# Recognition of ATP synthase subunit delta by a helical minibinder

The target is ATP synthase subunit delta from Alphaproteobacteria, or possibly one domain of it: MEAARNVTAKRYSEALFSAAQGVHALKEVAADLDKLKVVFKENQRYLKFILPKVVPSKIKNIFLNTAISKLELNEITHNFLRVLVRQNKVYAIDDIRKAFFESLEVHNNELRVFVTSAVALPEAESKKLSDELGAIFNKKIILNVVVDKNVLGGLLVRVGSQLLDATLKNKLQRIRKLALQN

The starting design is a 70-residue minibinder: SKKEKIKKLLKEAKKIREKIKQSDNEEELKEYGLDAWDVIQELKELGVPEEVVEAIFKAIVKELEEKLGQ

In silico complex, binder last:
Amino acid sequence: MEAARNVTAKRYSEALFSAAQGVHALKEVAADLDKLKVVFKENQRYLKFILPKVVPSKIKNIFLNTAISKLELNEITHNFLRVLVRQNKVYAIDDIRKAFFESLEVHNNELRVFVTSAVALPEAESKKLSDELGAIFNKKIILNVVVDKNVLGGLLVRVGSQLLDATLKNKLQRIRKLALQN
Amino acid sequence: SKKEKIKKLLKEAKKIREKIKQSDNEEELKEYGLDAWDVIQELKELGVPEEVVEAIFKAIVKELEEKLGQ
Repeated sequence: MEAARNVTAKRYSEALFSAAQGVHALKEVAADLDKLKVVFKENQRYLKFILPKVVPSKIKNIFLNTAISKLELNEITHNFLRVLVRQNKVYAIDDIRKAFFESLEVHNNELRVFVTSAVALPEAESKKLSDELGAIFNKKIILNVVVDKNVLGGLLVRVGSQLLDATLKNKLQRIRKLALQN
Repeated sequence: SKKEKIKKLLKEAKKIREKIKQSDNEEELKEYGLDAWDVIQELKELGVPEEVVEAIFKAIVKELEEKLGQ
């Protein structure tokens, strides 16, 4: 099931990426996919209703359009959703989103870094952290900062699953010390 | 009992279908569709065969399609 879902997600994601790139809408489509993740999480009852194959596409579209009615989606994104409904592939939407962002990161030479901080990071400190991480990884850094006052030591930094080796640990520890100097 | 719960749910599904036939309100019709899905899931949990629950649900969805497709 997950293997078949991953193949489906990759195929649809590549088609979506190509279509969005062709009209210079990669950023807009990426933002739309994040909005859809939120809307689907908030409307789980609707999602469960539109998944069964016995529900006609016309009905699925009516229910989908209700769930997304307040979103101003790019035309590429909206048409893509209609294709997913017609092909009974809405179940793959979250995996499609993940694959799309992976492609976007490669396209942009970007690295997403998750930071959990005991206190909010001022913009100057966030920029300093991004610059240091960018120098270490030779990539443009996209920071996701979450405030959690329960974090002991003030700052927890997570960089993907593939970046945990001894050399990387030392670089991350140096960055943590710099961020905590204030 | 299980048989009594199934009878109640079948009666509720029939009642939902009649509500769909009588409504011209799109928001009501959508809610009835969701209610029908909940009833179908409960019937499945009580052991009603998939073929039977699908047939019941298809009939309700057909009524919805006629009302919402206008």

The site on the target is largely hydrophobic. Tyr46, Phe49, Ile59, Ile62 and Phe63 lie in helices, alongside the polar Arg45, Lys48, Lys58 and Thr66, while a loop contributes Pro52, Val54, Val55 and Pro56. The binder covers this surface with its second and third helices. All structures and effects on binding described here come from computation, not from experiment.

## The hydrophobic face and the target loop

The first variant changes binder lysine 30 to isoleucine, isoleucine 56 to valine, lysine 58 to arginine and glutamate 65 to tyrosine. It scores above the start and becomes the running best. Lys30 packs on target Phe63 and hydrogen-bonds to Thr66; Ile30 trades that bond for packing against Tyr46, Ile62, Phe63 and Thr66. Tyr65 inherits the glutamate's contacts with target Pro56 and Ile59. Binder position 58 stays against target Val54, position 56 has no steady contact either way, and binder Leu68 loses target Ile62. Replacing charges on a nonpolar surface plausibly helps, but no single change can be credited.

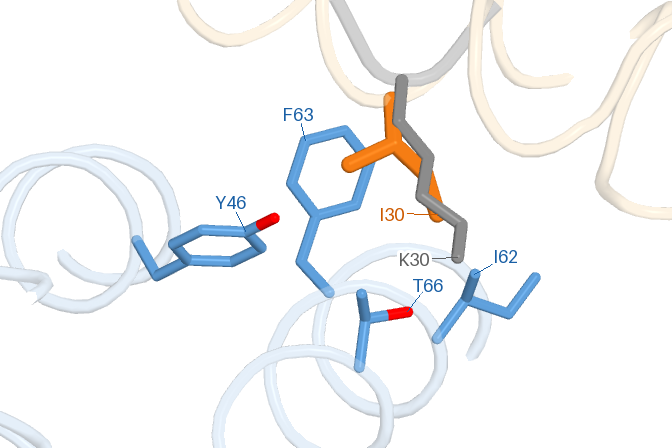
Binder lysine 30 to isoleucine beside target Tyr46, Ile62, Phe63 and Thr66, with the old side chain gray, the new one orange and target residues blue. These views use one predicted model apiece and draw its polar contacts as dashes; the description keeps to bonds found in a majority of the models.

Changing valine 61 to methionine in binder helix 3 is predicted to weaken binding greatly. Val61 rests on target Val55 and Pro56, whereas the methionine variant has no reliable placement. A longer side chain may not fit so close to the loop.

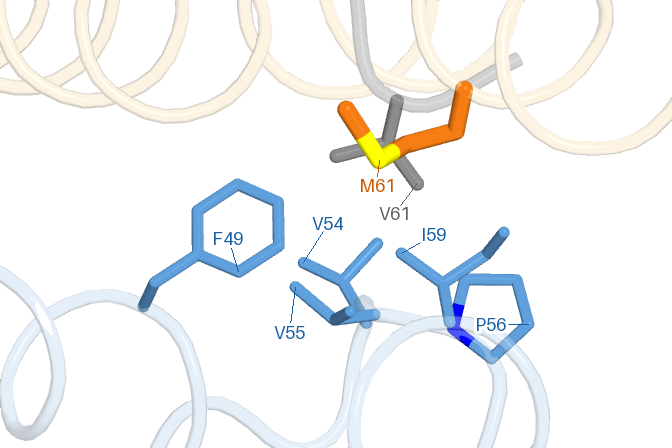
Binder valine 61 to methionine, with target Phe49, Val54, Val55, Pro56 and Ile59.

The next variant combines glutamate 31 to methionine, leucine 34 to arginine, phenylalanine 57 to glutamine and arginine 58 to threonine. It is far inferior by the score, and its docking is uncertain. In the running best, Glu31 forms a salt bridge with target Arg45, Leu34 packs on Arg45, Tyr46, Phe49 and Phe63, and Phe57 covers Phe49, Pro52, Val54 and Val55. Polar groups probably suit the latter two positions poorly, though the effects cannot be separated.

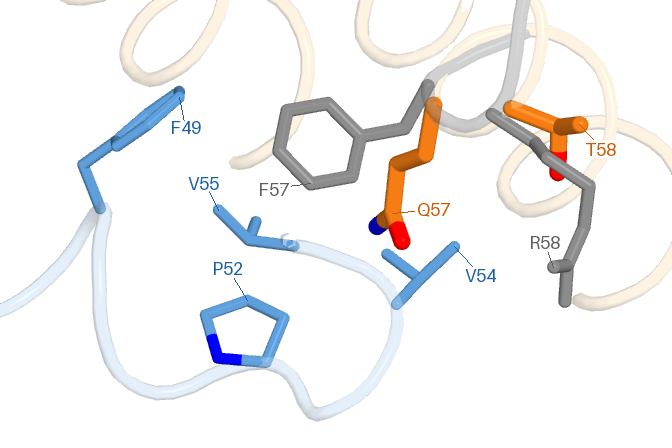
Binder phenylalanine 57 to glutamine and arginine 58 to threonine, overlaid on the earlier pose, with target Phe49, Pro52, Val54 and Val55.

## Helix 2 and its surroundings

With glutamate 26 changed to arginine, the modelled interface improves, and this variant becomes the running best. Both side chains only graze target Ile62. Farther along the helix, binder Trp37 gains a hydrogen bond to the backbone of target Lys48. The local contacts do not explain the gain.

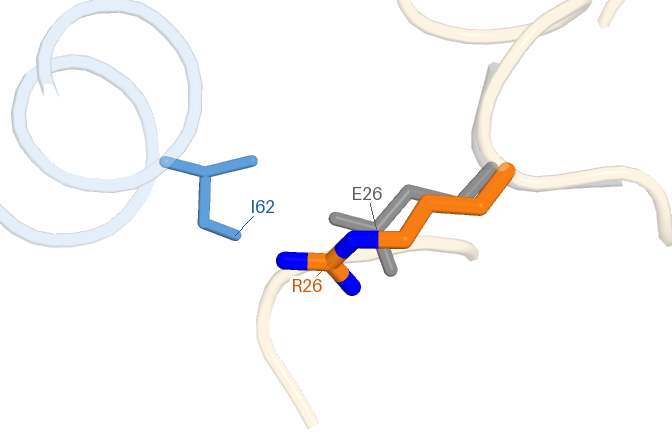
Binder glutamate 26 to arginine, near target Ile62.

Leucine 34 to phenylalanine is expected to reduce affinity sharply. Leucine nestles among target Arg45, Tyr46, Phe49 and Phe63, but with phenylalanine no dependable complex emerges. Since both are hydrophobic, the ring's size or shape is the likely obstacle.

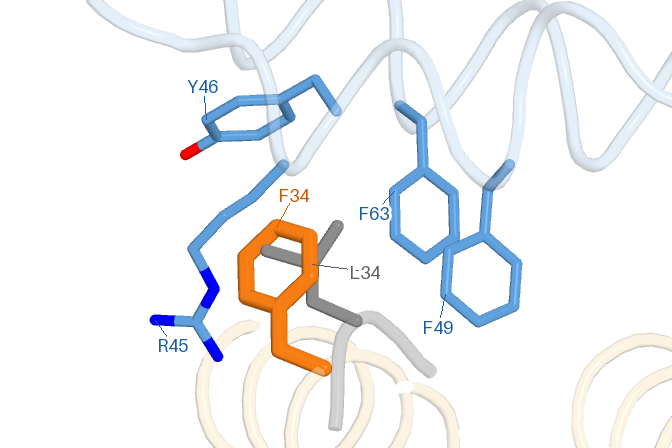
Binder leucine 34 to phenylalanine, with target Arg45, Tyr46, Phe49 and Phe63.

A variant with arginine 26 changed to isoleucine scores far below the running best and lacks a well-defined pose. The arginine's slight touch on target Ile62 cannot account for this. Glutamate and arginine both support a complex, so this peripheral position may prefer a long, polar side chain.

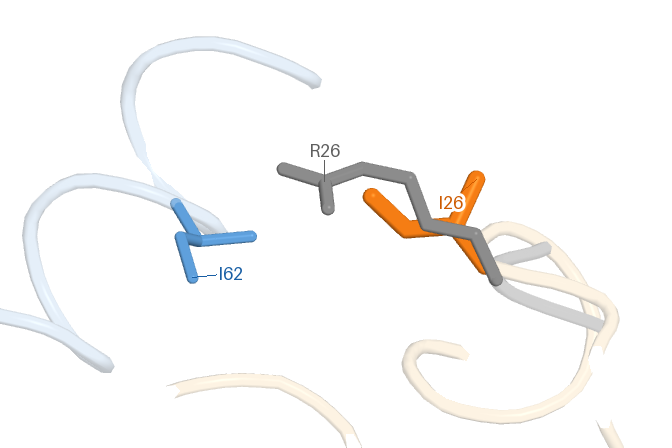
Binder arginine 26 to isoleucine, near target Ile62.

When glycine 33 to serine, leucine 34 to tryptophan, leucine 64 to glutamate and glutamine 70 to arginine are combined, the modelled interface deteriorates severely and the pose becomes uncertain. Beforehand, Gly33 brushes target Phe49 and Phe63, Leu64 packs on Phe49, and Gln70 skims target Lys58. Crowding at 33 and 34, or a charge against Phe49, could each contribute.

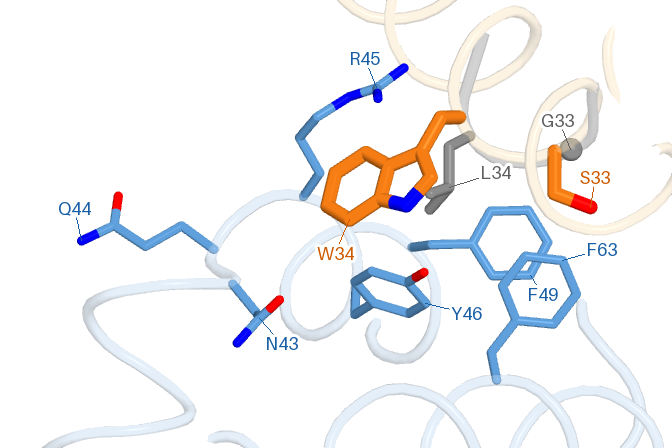
Binder leucine 34 to tryptophan and glycine 33 to serine, overlaid on the earlier pose, with target Asn43, Gln44, Arg45, Tyr46, Phe49 and Phe63.

Glycine 33 to histidine, on its own, is predicted to weaken binding substantially. The glycine's light contact with target Phe49 and Phe63 gives way to an unresolved arrangement. Having no side chain may be what lets helix 2 approach these rings.

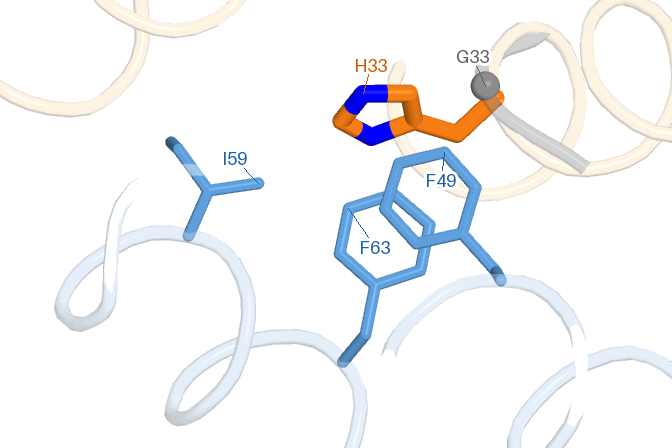
Binder glycine 33 to histidine, overlaid on the earlier pose, with target Phe49, Ile59 and Phe63.

## The binder's tail and the patch around target Ile59 and Phe63

Changing glycine 69 to glutamine, in the binder's terminal loop, gives a variant far inferior by the score. Gly69 makes a backbone hydrogen bond to target Lys58. Gln69 packs on that lysine instead, and binder Leu68 gains contact with target Ile59. The added packing seems not to compensate for the bond, which may depend on glycine's flexibility.

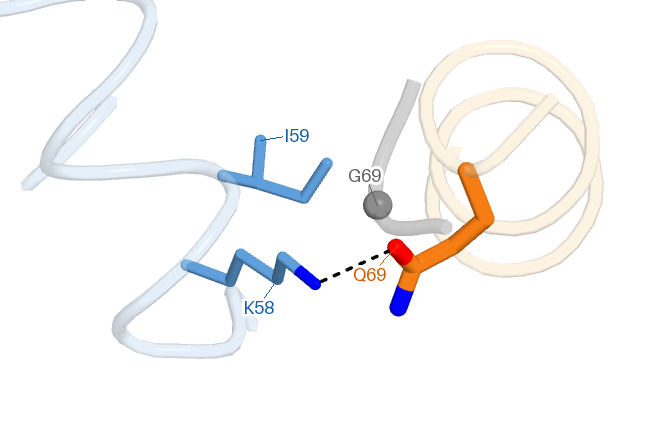
Binder glycine 69 to glutamine, with target Lys58 and Ile59.

Isoleucine 30 to tyrosine is expected to reduce affinity markedly. Ile30 fits against target Tyr46, Ile62, Phe63 and Thr66, while the tyrosine variant cannot be placed with confidence. A site that accepts flexible lysine and compact isoleucine may lack room for a rigid ring.

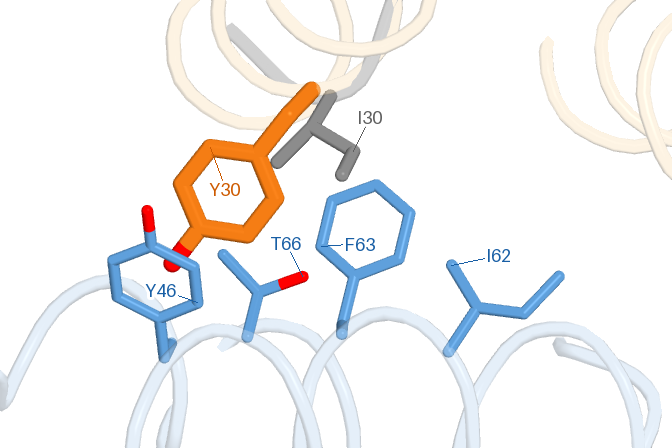
Binder isoleucine 30 to tyrosine, overlaid on the earlier pose, with target Tyr46, Ile62, Phe63 and Thr66.

Glutamate 31 to tyrosine, aspartate 35 to valine, arginine 58 to glutamine and tyrosine 65 to alanine together score far below the running best, with no trustworthy pose. Two acids that pair with target Arg45 disappear, as do the arginine against Val54 and the ring that covers target Pro56, Lys58 and Ile59. Any of these losses might matter.

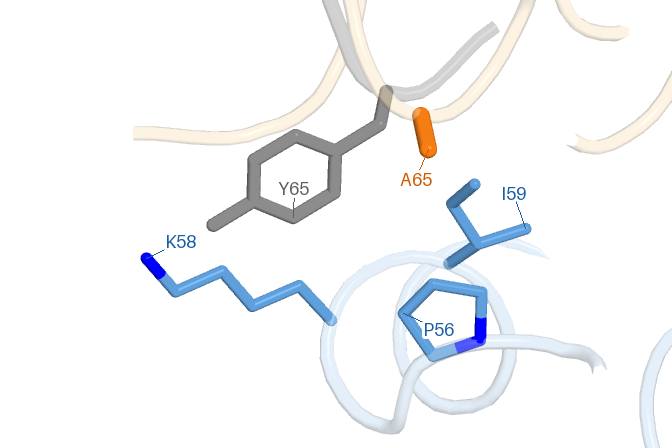
Binder tyrosine 65 to alanine, with target Pro56, Lys58 and Ile59.

## Around target Phe49 and Arg45

After phenylalanine 57 is changed to leucine, the modelled interface deteriorates greatly. Leu57 retains target Pro52 and Val54 but loses Phe49 and Val55. Helix 2 also slips: Ile30 loses target Tyr46, Leu34 loses Phe49, and Trp37 loses its bond to the Lys48 backbone. The ring's reach appears to help seat both helices.

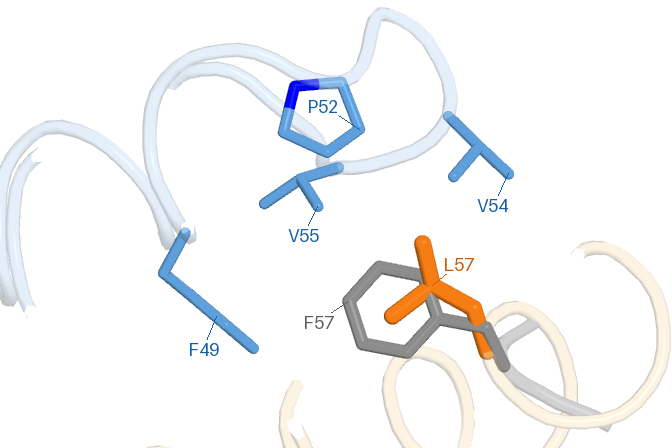
Binder phenylalanine 57 to leucine, with target Phe49, Pro52, Val54 and Val55.

A variant carrying glutamate 31 to glutamine, leucine 34 to isoleucine, arginine 58 to methionine and glycine 69 to phenylalanine is predicted to weaken binding considerably. Its placement is unreliable. Glutamine lacks the charge that pairs with target Arg45, isoleucine branches differently from leucine, and the glycine that bonds to target Lys58 is gone. Their separate costs are unknown.

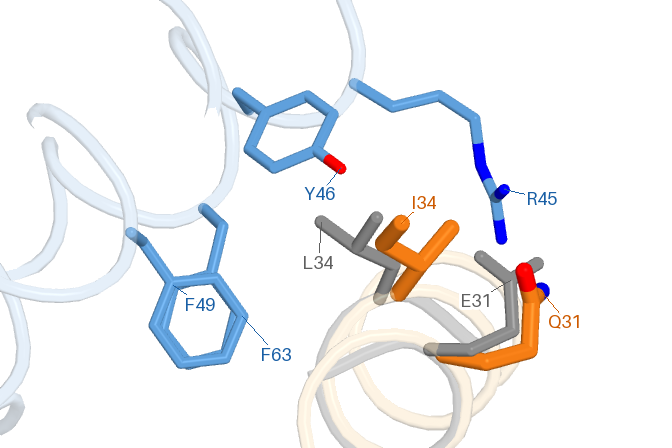
Binder leucine 34 to isoleucine and glutamate 31 to glutamine, overlaid on the earlier pose, with target Arg45, Tyr46, Phe49 and Phe63.

Tryptophan 37 to asparagine is superior by the score and becomes the running best. Asn37 keeps the hydrogen bond to the target Lys48 backbone and the contact with Phe49, while shedding the tryptophan's packing on Lys48 and Pro52. A small amide apparently suffices here, although the contacts do not show why it is favored.

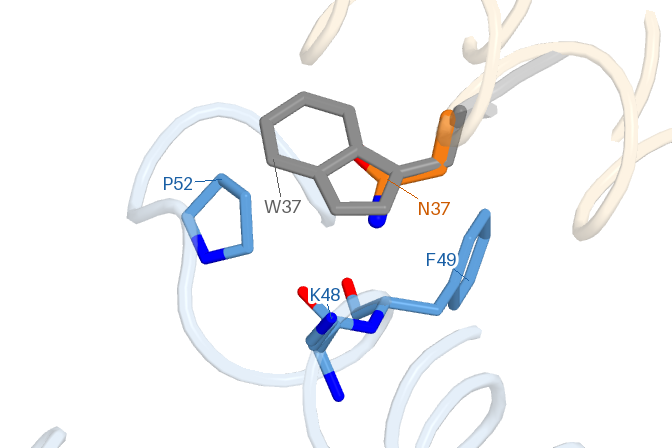
Binder tryptophan 37 to asparagine, with target Lys48, Phe49 and Pro52.

Combining glutamate 31 to lysine, leucine 34 to methionine, leucine 64 to threonine and glutamine 70 to arginine is expected to reduce affinity steeply. No convincing pose remains. Lysine puts a like charge where glutamate pairs with target Arg45, and both leucines that pack on Phe49 are replaced. Repulsion and poorer packing are plausible causes, but neither is isolated.

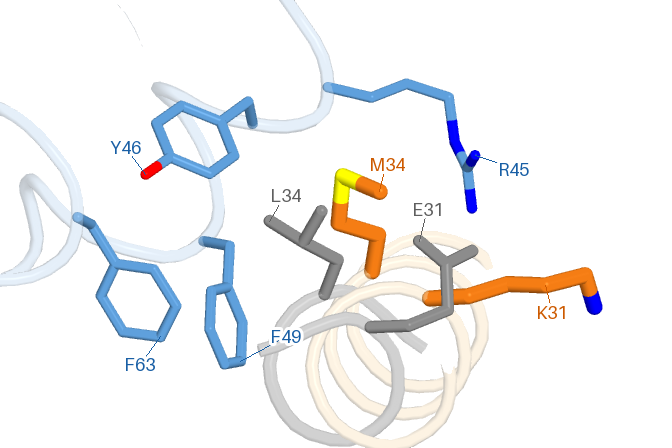
Binder leucine 34 to methionine and glutamate 31 to lysine, with target Arg45, Tyr46, Phe49 and Phe63.

## The assembled interface

The best design overall carries Arg26, Ile30, Asn37, Val56, Arg58 and Tyr65. It scores far above the start, and its interface is predicted with confidence.

Its sequence is: SKKEKIKKLLKEAKKIREKIKQSDNREELIEYGLDANDVIQELKELGVPEEVVEAVFRAIVKELYEKLGQ

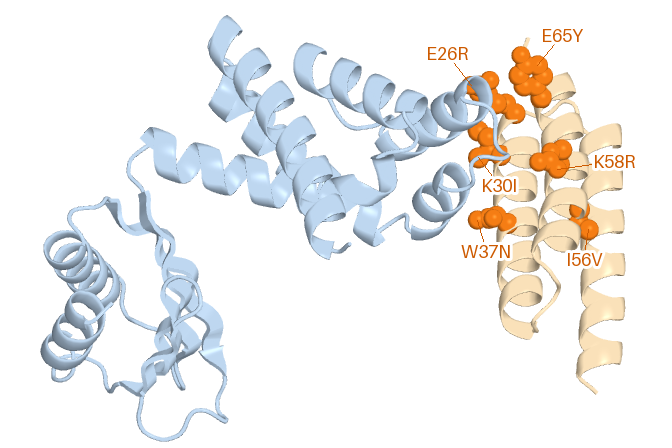
The final complex, with the target pale blue, the binder pale orange and side chains that differ from the start as orange spheres.

The predictions favor a closely fitted hydrophobic center. Binder Ile30 and Leu34 meet target Tyr46 and Phe63, aromatic Phe57 spans Phe49 and the loop, and compact Val61 rests on Val55 and Pro56. Leu64 and Tyr65 extend this surface. Binder Glu31, Asp35 and Asp38 supply negative charge around target Arg45, though none is tested alone. At the margins, the predictions prefer a small hydrogen-bonding side chain at binder position 37, arginine at 26, and glycine at 33 and 69. They disfavor rings at 30, 33 and 34, methionine at 61, isoleucine at 26, and shrinking Phe57 to leucine.